# Swapping side chains in a minibinder for a Staphylococcus VRR-NUC protein

The target is a VRR-NUC domain-containing protein from Staphylococcus.

Target sequence: MASESKTITKIDKNLKKDGRFYTNIHGSGMANKNGVFDYVTLDANGLFLGIEAKSSRGKVYPNQLRRCREIIEKGGRAVIAYPEAFDISAIDSHKVPKYNYIDEDTKLPKETLEIVLKGGETYGE

Starting minibinder: MIKYQIPFRVKYAKYVLKESELKDDPEFVAAVKEALEILEEAEKKGDFKKAVKELKKLMKKYPDIFKEVAKRKGTPESKFKIQLEFIIKQLE

Folding the sequences together gives this model.
């Protein structure tokens, strides 16, 4: 059973091996800002990429999905990462499984996946 | 979300000044330093509308360098240009 710290170690190793500029927000002073990702970086094309790290059994919570929605609405990308497979190349190539955001529905597979917005209009109140 | 996106871009501008193959090109350095100043002011004062306006002017002020940067796909400098465009769209 893999802890969240194992996922964080895998993300750090993968991003460093790639030579990717990134900021680890996990445990930083910015961690006091509810709703931030564990990592912020850029994809291969320079789009803003947020990465939320989970333990192997880690649940995704509604505020975390809201965070993903917010960045995607502005043209960024959001990935939820589990310990089994984090690969920034797969993210760059859009080869990570995609999950359509549905109004705070947290029933997600516990695997590394990219959150996407179906239809593009997801916050009209 | 904008609060941490601006600090990330400030750090990225500093990274670009250090790591870009264009780091010794005076026009490139001037363009990135000007962008950095705009982003730092926005971070400090929270006037993002002004930042957007100034970033748009910056990209028109240095058209040749941003054209050259756009050709260098996958580099820190090309990604920096895309990040400026991203924040302009985000705050518009």
């Amino acid at each position: 059973m893999a802890s969240e710290s194992k996922t964080i170690t895998k993300i750090d190793k993968n991003l460093k091996k790639d030579g990717r500029f990134y900021t680890n927000i996990h445990g930083s002073g910015m961690a006091n800002k509810n709703g931030v990702f564990d990592y912020v970086t850029l994809d291969a094309n320079g789009l803003f990429l947020g990465i939320e790290a989970k333990s192997s059994r880690g649940k995704v919570y509604p505020n975390q999905l809201r965070r993903c929605r917010e960045i995607i609405e502005k043209g960024g990308r959001a990935v939820i990462a589990y310990p089994e497979a984090f690969d920034i190349s797969a993210i760059d190539s859009h080869k990570v499984p995609k999950y359509n955001y549905i109004d705070e529905d947290t029933k997600l597979p516990k695997e590394t996946l990219e959150i996407v917005l179906k239809g593009g209009e997801t916050y009209g109140e | 979300m904008i609060k941490y996106q601006i600090p990330f871009r400030v750090k990225y501008a500093k990274y670009v000044l250090k790591e870009s193959e264009l780091k010794d090109d005076p026009e490139f350095v001037a363009a990135v330093k000007e962008a950095l100043e705009i982003l730092e002011e926005a971070e400090k004062k929270g006037d993002f509308k002004k930042a957007v306006k100034e970033l748009k002017k910056l990209m028109k002020k240095y058209p040749d360098i941003f054209k050259e940067v756009a050709k260098r796909k996958g580099t820190p400098e090309s990604k920096f240009k895309i990040q400026l465009e991203f924040i302009i769209k985000q705050l518009e």

All structures and outcomes here are computed rather than measured, with each change in binding reflecting how a structure prediction model rates the interface.

## Variant 1

What does I82V+K89R, in the binder's fifth helix, do to the starting design?

The pair comes out ahead in the prediction, and this variant becomes the working design. I82 touches only the target's G46, while the smaller V82 meets both G46 and L47. K89 has no lasting contact, but R89 hydrogen-bonds to the backbone of the target's K74, plausibly helped by arginine's reach and multiple donors. The binder's K11 also picks up the target's F21. Since the swaps arrive together, neither can claim the gain alone.

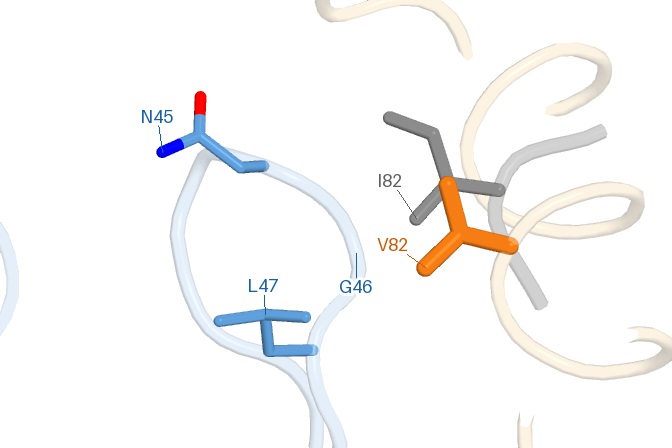
I82V beside the target's N45, G46 and L47, with the old side chain gray, the new one orange and target residues blue. Throughout, dashed lines are the polar contacts of just the one model drawn; the description keeps to bonds found in a majority of the models.

## Variant 2

How does Y12W, in the binder's first helix, fare?

It is predicted to diminish binding sharply and is dropped. Y12 lies against the target's F21 and L42, whereas the tryptophan variant cannot be placed with confidence. The double ring may be too bulky for that space.

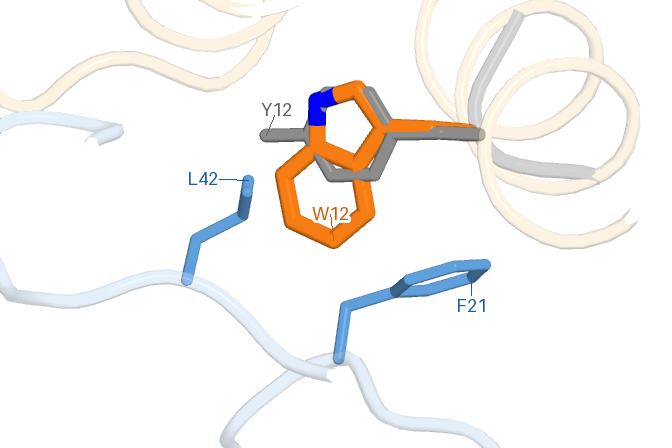
Y12W laid onto the earlier design's pose, near the target's F21 and L42.

## Variant 3

What follows from Q90M, near the end of the binder's fifth helix?

The calculation favors it, and M90 joins the working design. Q90 meets only K74 on a target helix, while methionine also reaches I71. A flexible, nonpolar chain probably suits the isoleucine and the lysine's hydrocarbon stem better than an amide does. Elsewhere, the binder's Q83 hydrogen-bonds to the target's G46 backbone and R89 settles against the target's K74, though K11 lets go of the target's F21.

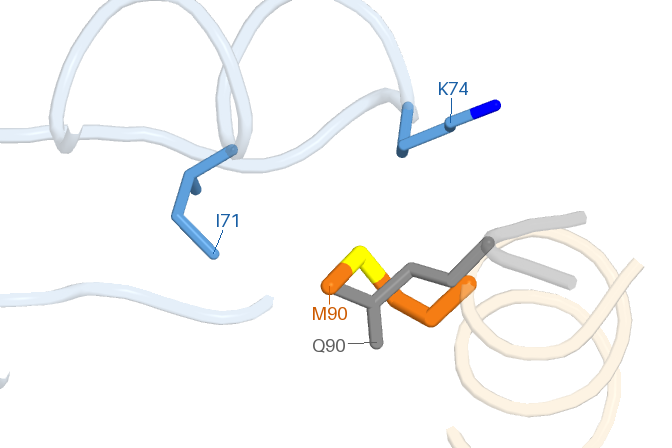
Q90M with the target's I71 and K74.

## Variant 4

What is the effect of Y4L in the binder's first helix?

Predicted affinity hardly moves, so Y4 stays. Tyrosine spans the target's I25, V36, V40 and F48, and leucine keeps only I25 and V36. The binder's M1 gains a contact with the target's F37, which may offset the loss.

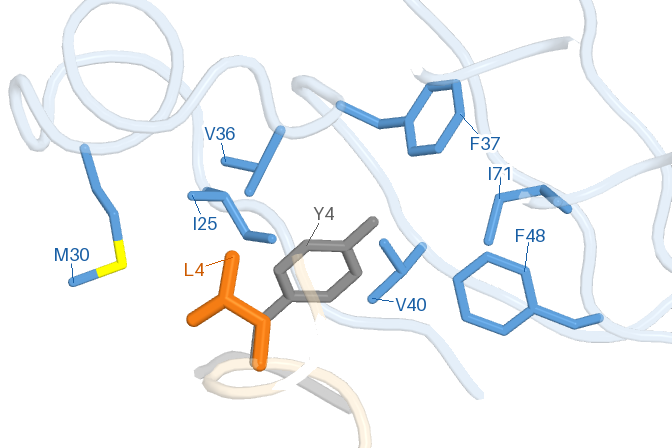
Y4L among target residues including I25, V36, V40 and F48.

## Variant 5

How does P7D, also in the first helix, compare with the working design?

This swap is expected to enhance affinity and is carried forward. Neither residue is in steady contact with the target, so contacts do not explain the gain. Proline lacks the backbone NH that helical hydrogen bonding uses, and replacing it may steady the helix that presents the binder's Y4, Q5 and F8.

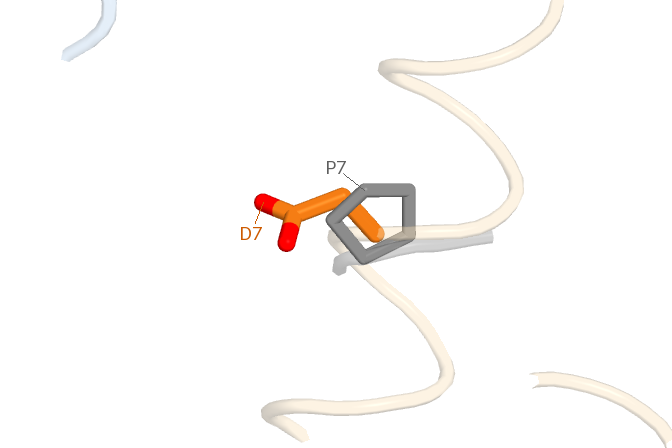
P7D, with no target residue close enough to be drawn.

## Variant 6

What happens with Q83H in the binder's fifth helix?

The variant falls far behind in the prediction and is set aside. Q83 rests against the target's strand residues L42 and F48 and hydrogen-bonds to the backbone of G46. With histidine, no reliable bound arrangement emerges. A rigid ring may not fit where the slimmer, flexible glutamine does.

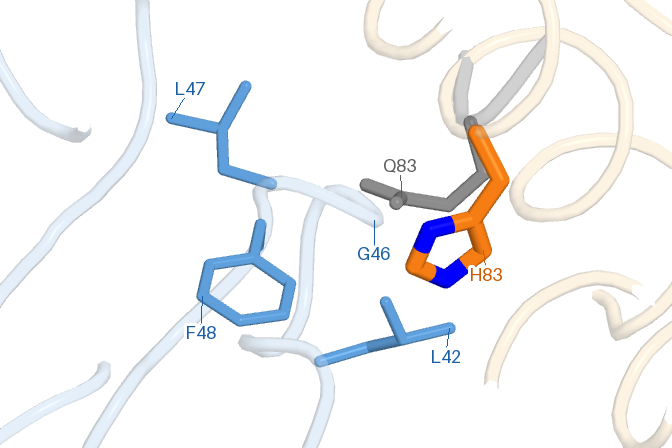
Q83H superimposed on the earlier design's pose, beside the target's L42, G46, L47 and F48.

## Variant 7

What about K3E+Q83H, which adds a charge reversal in the first helix?

The pair is strongly disfavored by the calculation, and neither swap is kept. The binder's K3 has no regular target partner, while Q83 has the contacts just described. Again the complex is uncertain. Q83H alone is enough to cause that, so the result says little about K3E.

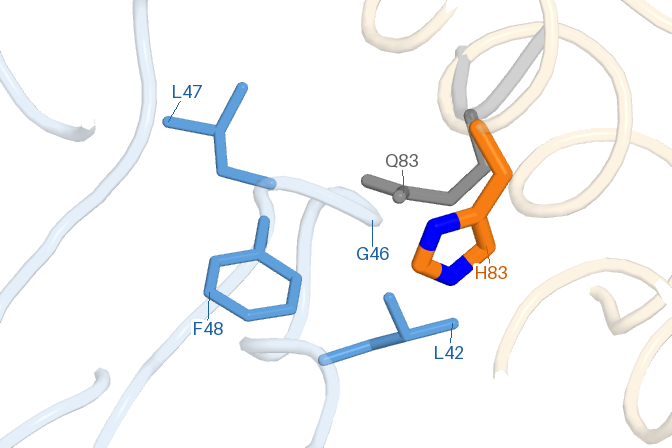
Q83H from this variant, overlaid on the earlier design's pose with the target's L42, G46, L47 and F48.

## Variant 8

Where does Q5V, in the binder's first helix, leave the design?

It is markedly inferior by the score, so Q5 remains. Both side chains touch the target's F48, but the surroundings shift. The binder's Y4 loses the target's V40, F8 loses the target's F48, and Q83 loses its hydrogen bond. New contacts from the binder's M1, F8 and K11 to the target's F37, Y22 and F21, respectively, do not compensate. Short, branched valine is a poorer helix former and may alter how the helix sits.

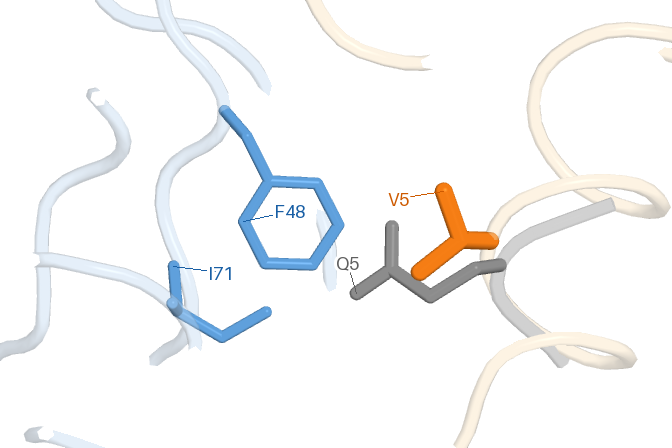
Q5V near the target's F48 and I71.

## Variant 9

How does the binder respond to Y12F?

The prediction is essentially level, and the working design keeps Y12. Phenylalanine meets the target's F21 and L42 just as tyrosine does. The hydroxyl therefore seems dispensable, and the contrast with tryptophan suggests that ring size is what counts.

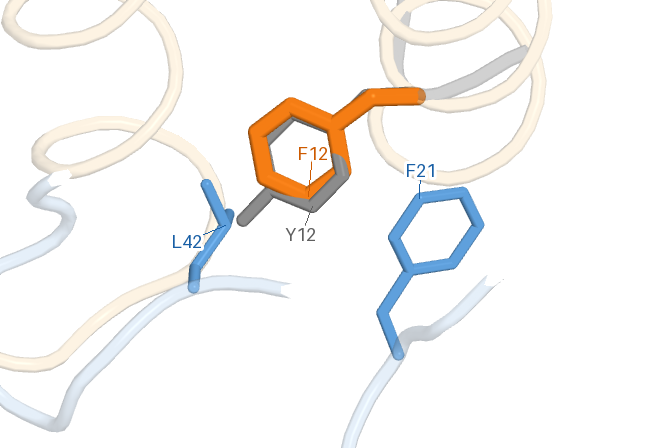
Y12F against the target's F21 and L42.

## Variant 10

What does Y12F+S78D do, with its second swap in the fifth helix?

Expected affinity stays about the same, and the pair is not adopted. F12 again preserves the contacts with the target's F21 and L42. Neither S78 nor D78 engages the target steadily, and the binder's V82 slips off the target's L47 at no evident cost.

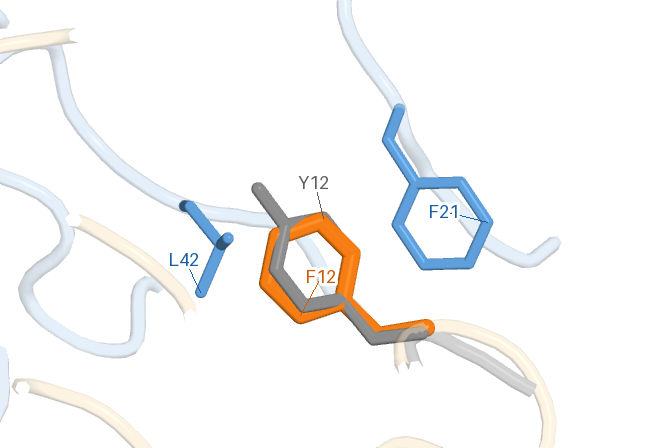
Y12F from the paired swap, with the target's F21 and L42.

## Variant 11

What is the result of Y12W+M90L?

The calculation puts it far behind, and both swaps are discarded. In the working design, Y12 covers the target's F21 and L42, and M90 covers its I71 and K74. The variant has no trustworthy docked position. Because Y12W has that effect by itself, leucine at 90 cannot be judged from this pair.

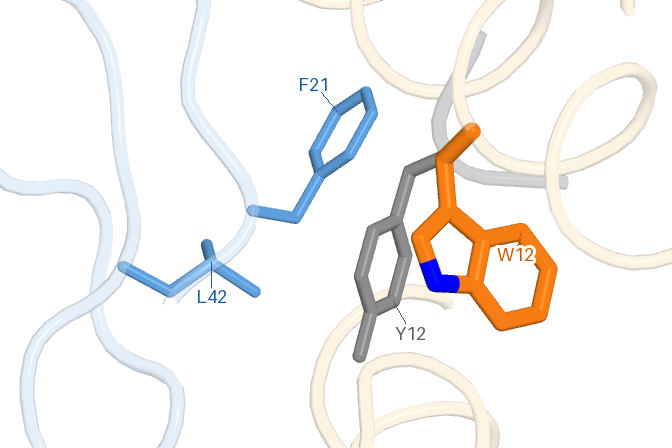
Y12W beside the target's F21 and L42.

## Variant 12

What happens when M90Q restores the binder's original glutamine?

The reversal is expected to reduce affinity greatly, so M90 stays. Glutamine keeps the target's K74 but gives up I71, and the binder's V82 loses the target's L47. The binder's Y4 and R9 gain the target's F48, and F8 gains its T23, without making up the difference. Together with variant 3, this supports the value of nonpolar cover over I71.

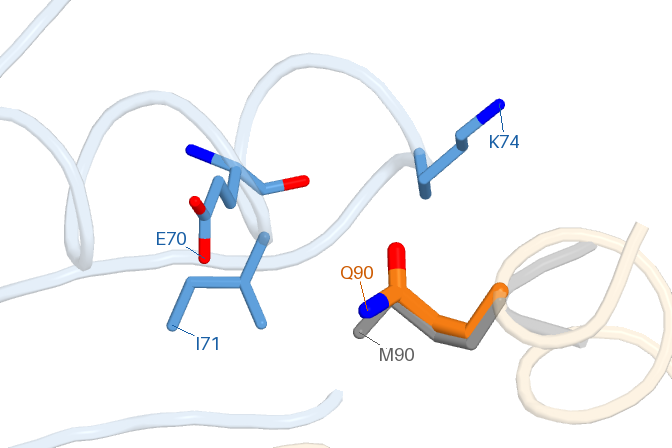
M90Q near the target's E70, I71 and K74.

## Variant 13

How does I65L, in the binder's fourth helix, perform?

It is neither superior nor inferior by the score and is left out. Neither side chain holds a target contact, and their chemistry is similar. A new contact between the binder's R9 and the target's F48 brings no clear benefit.

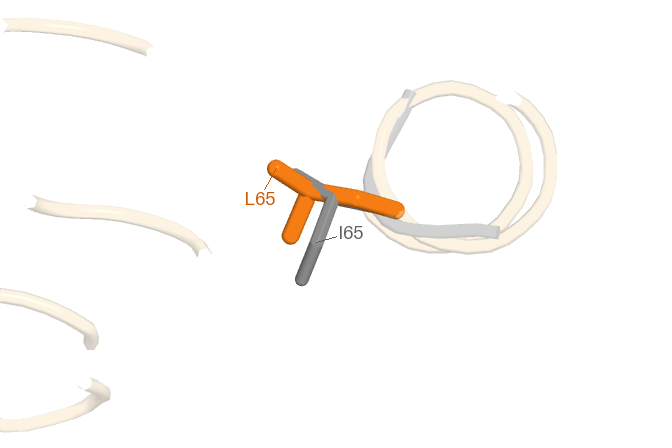
I65L, with no target residue near enough to show.

## Variant 14

What comes of R89M in the binder's fifth helix?

Predicted binding diminishes steeply, and R89 is retained. Arginine lies against the target's K74 and Y123 and hydrogen-bonds to the K74 backbone. Methionine's side chain cannot donate that bond, and the complex becomes uncertain. The starting lysine makes no steady bond there either, so losing the positive charge may also matter.

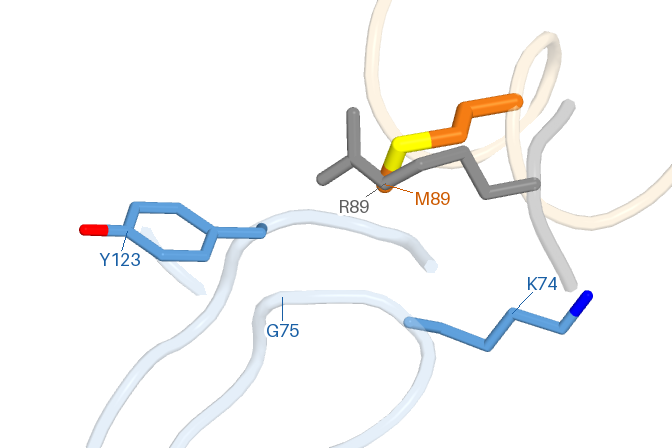
R89M with the target's K74, G75 and Y123.

## Variant 15

What does K3E do on its own?

The calculation shows no real preference, so K3 stays. Neither residue keeps a contact with the target, which probably explains why reversing the charge is tolerated. This also points to Q83H as the cause of the drop in variant 7.

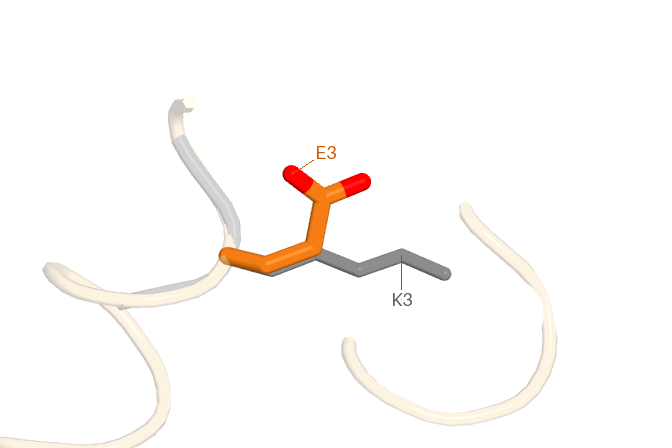
K3E, with no target residue within drawing range.

## Variant 16

How does Y15W, further along the first helix, turn out?

It runs about even in the prediction and is not taken up. Both rings touch only F21 on a target loop. This position appears to have more room than position 12, but the larger ring finds no new partner.

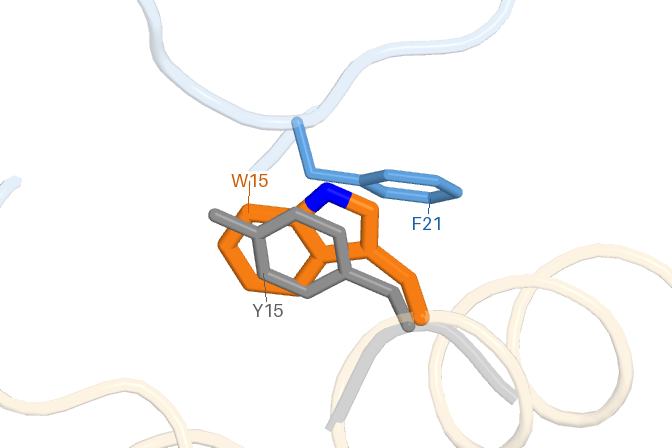
Y15W next to the target's F21.

## Variant 17

What is the outcome of Q5V+P63S, whose second swap lies in the fourth helix?

The pair is predicted to diminish binding heavily and is rejected. Position 63 has no steady target contact with either residue. V5 still meets the target's F48, but the losses of variant 8 recur at the binder's Y4, F8 and Q83, even as M1 gains the target's F37, R67 and I71. Q5V is the likely cause, since it does comparable harm alone.

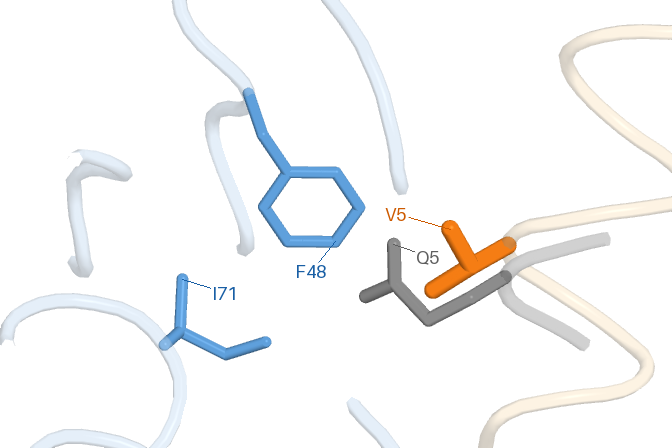
Q5V from the paired swap, beside the target's F48 and I71.

## Variant 18

What does Q83G, which removes the side chain altogether, do?

Affinity is predicted to remain much the same, and the working design keeps Q83. Glycine gives up the packing against the target's L42 and F48 and the hydrogen bond to G46. Those contacts thus appear expendable. Histidine's penalty more likely comes from poor fit, and the lost hydrogen bond probably does not explain the Q5V results by itself.

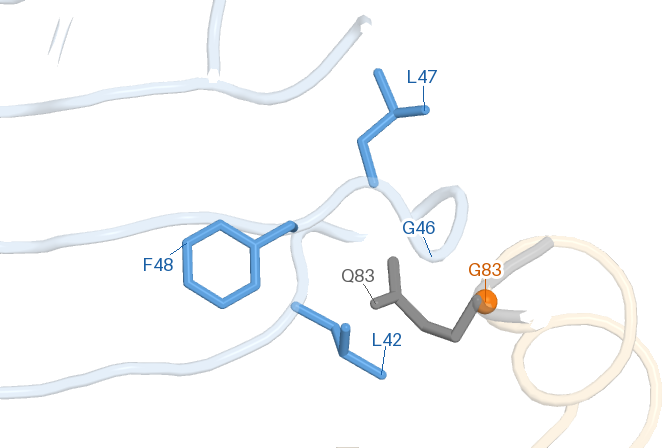
Q83G with the target's L42, G46, L47 and F48.

## What the target wants

The best design is variant 5, carrying P7D+I82V+K89R+Q90M. It comes out far ahead of the start in the prediction, with a confidently modelled interface.

Final sequence: MIKYQIDFRVKYAKYVLKESELKDDPEFVAAVKEALEILEEAEKKGDFKKAVKELKKLMKKYPDIFKEVAKRKGTPESKFKVQLEFIIRMLE

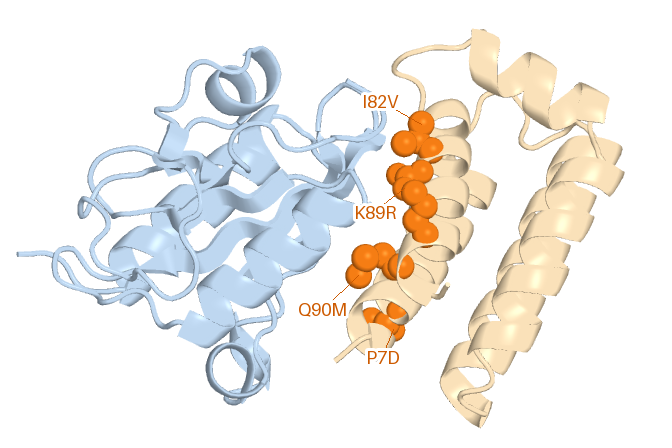
The whole final complex, with the target pale blue, the binder pale orange and side chains that differ from the start as orange spheres.

The predictions favor two binder helices covering a largely nonpolar target surface. In the first helix, F8 contacts the target's F21, V40, T41, L42 and F48, though it is never swapped. Position 12 does best with a single aromatic ring against the target's F21 and L42, and position 5 prefers glutamine to valine. Position 4 accepts tyrosine or leucine, and position 15 tyrosine or tryptophan. Away from the contacts, aspartate is favored over proline at 7.

In the fifth helix, the calculations favor methionine at 90 over the target's I71 and K74, and arginine at 89 bonding to the target's K74 backbone. V82 sits by the target's G46 and L47, although its own contribution is not isolated. The untested K79 and F86 add packing around the target's G46 and K74, respectively. Position 83 tolerates glutamine or glycine.

The binder residues the predictions argue against are valine at 5, tryptophan at 12, histidine at 83, methionine at 89 and glutamine at 90.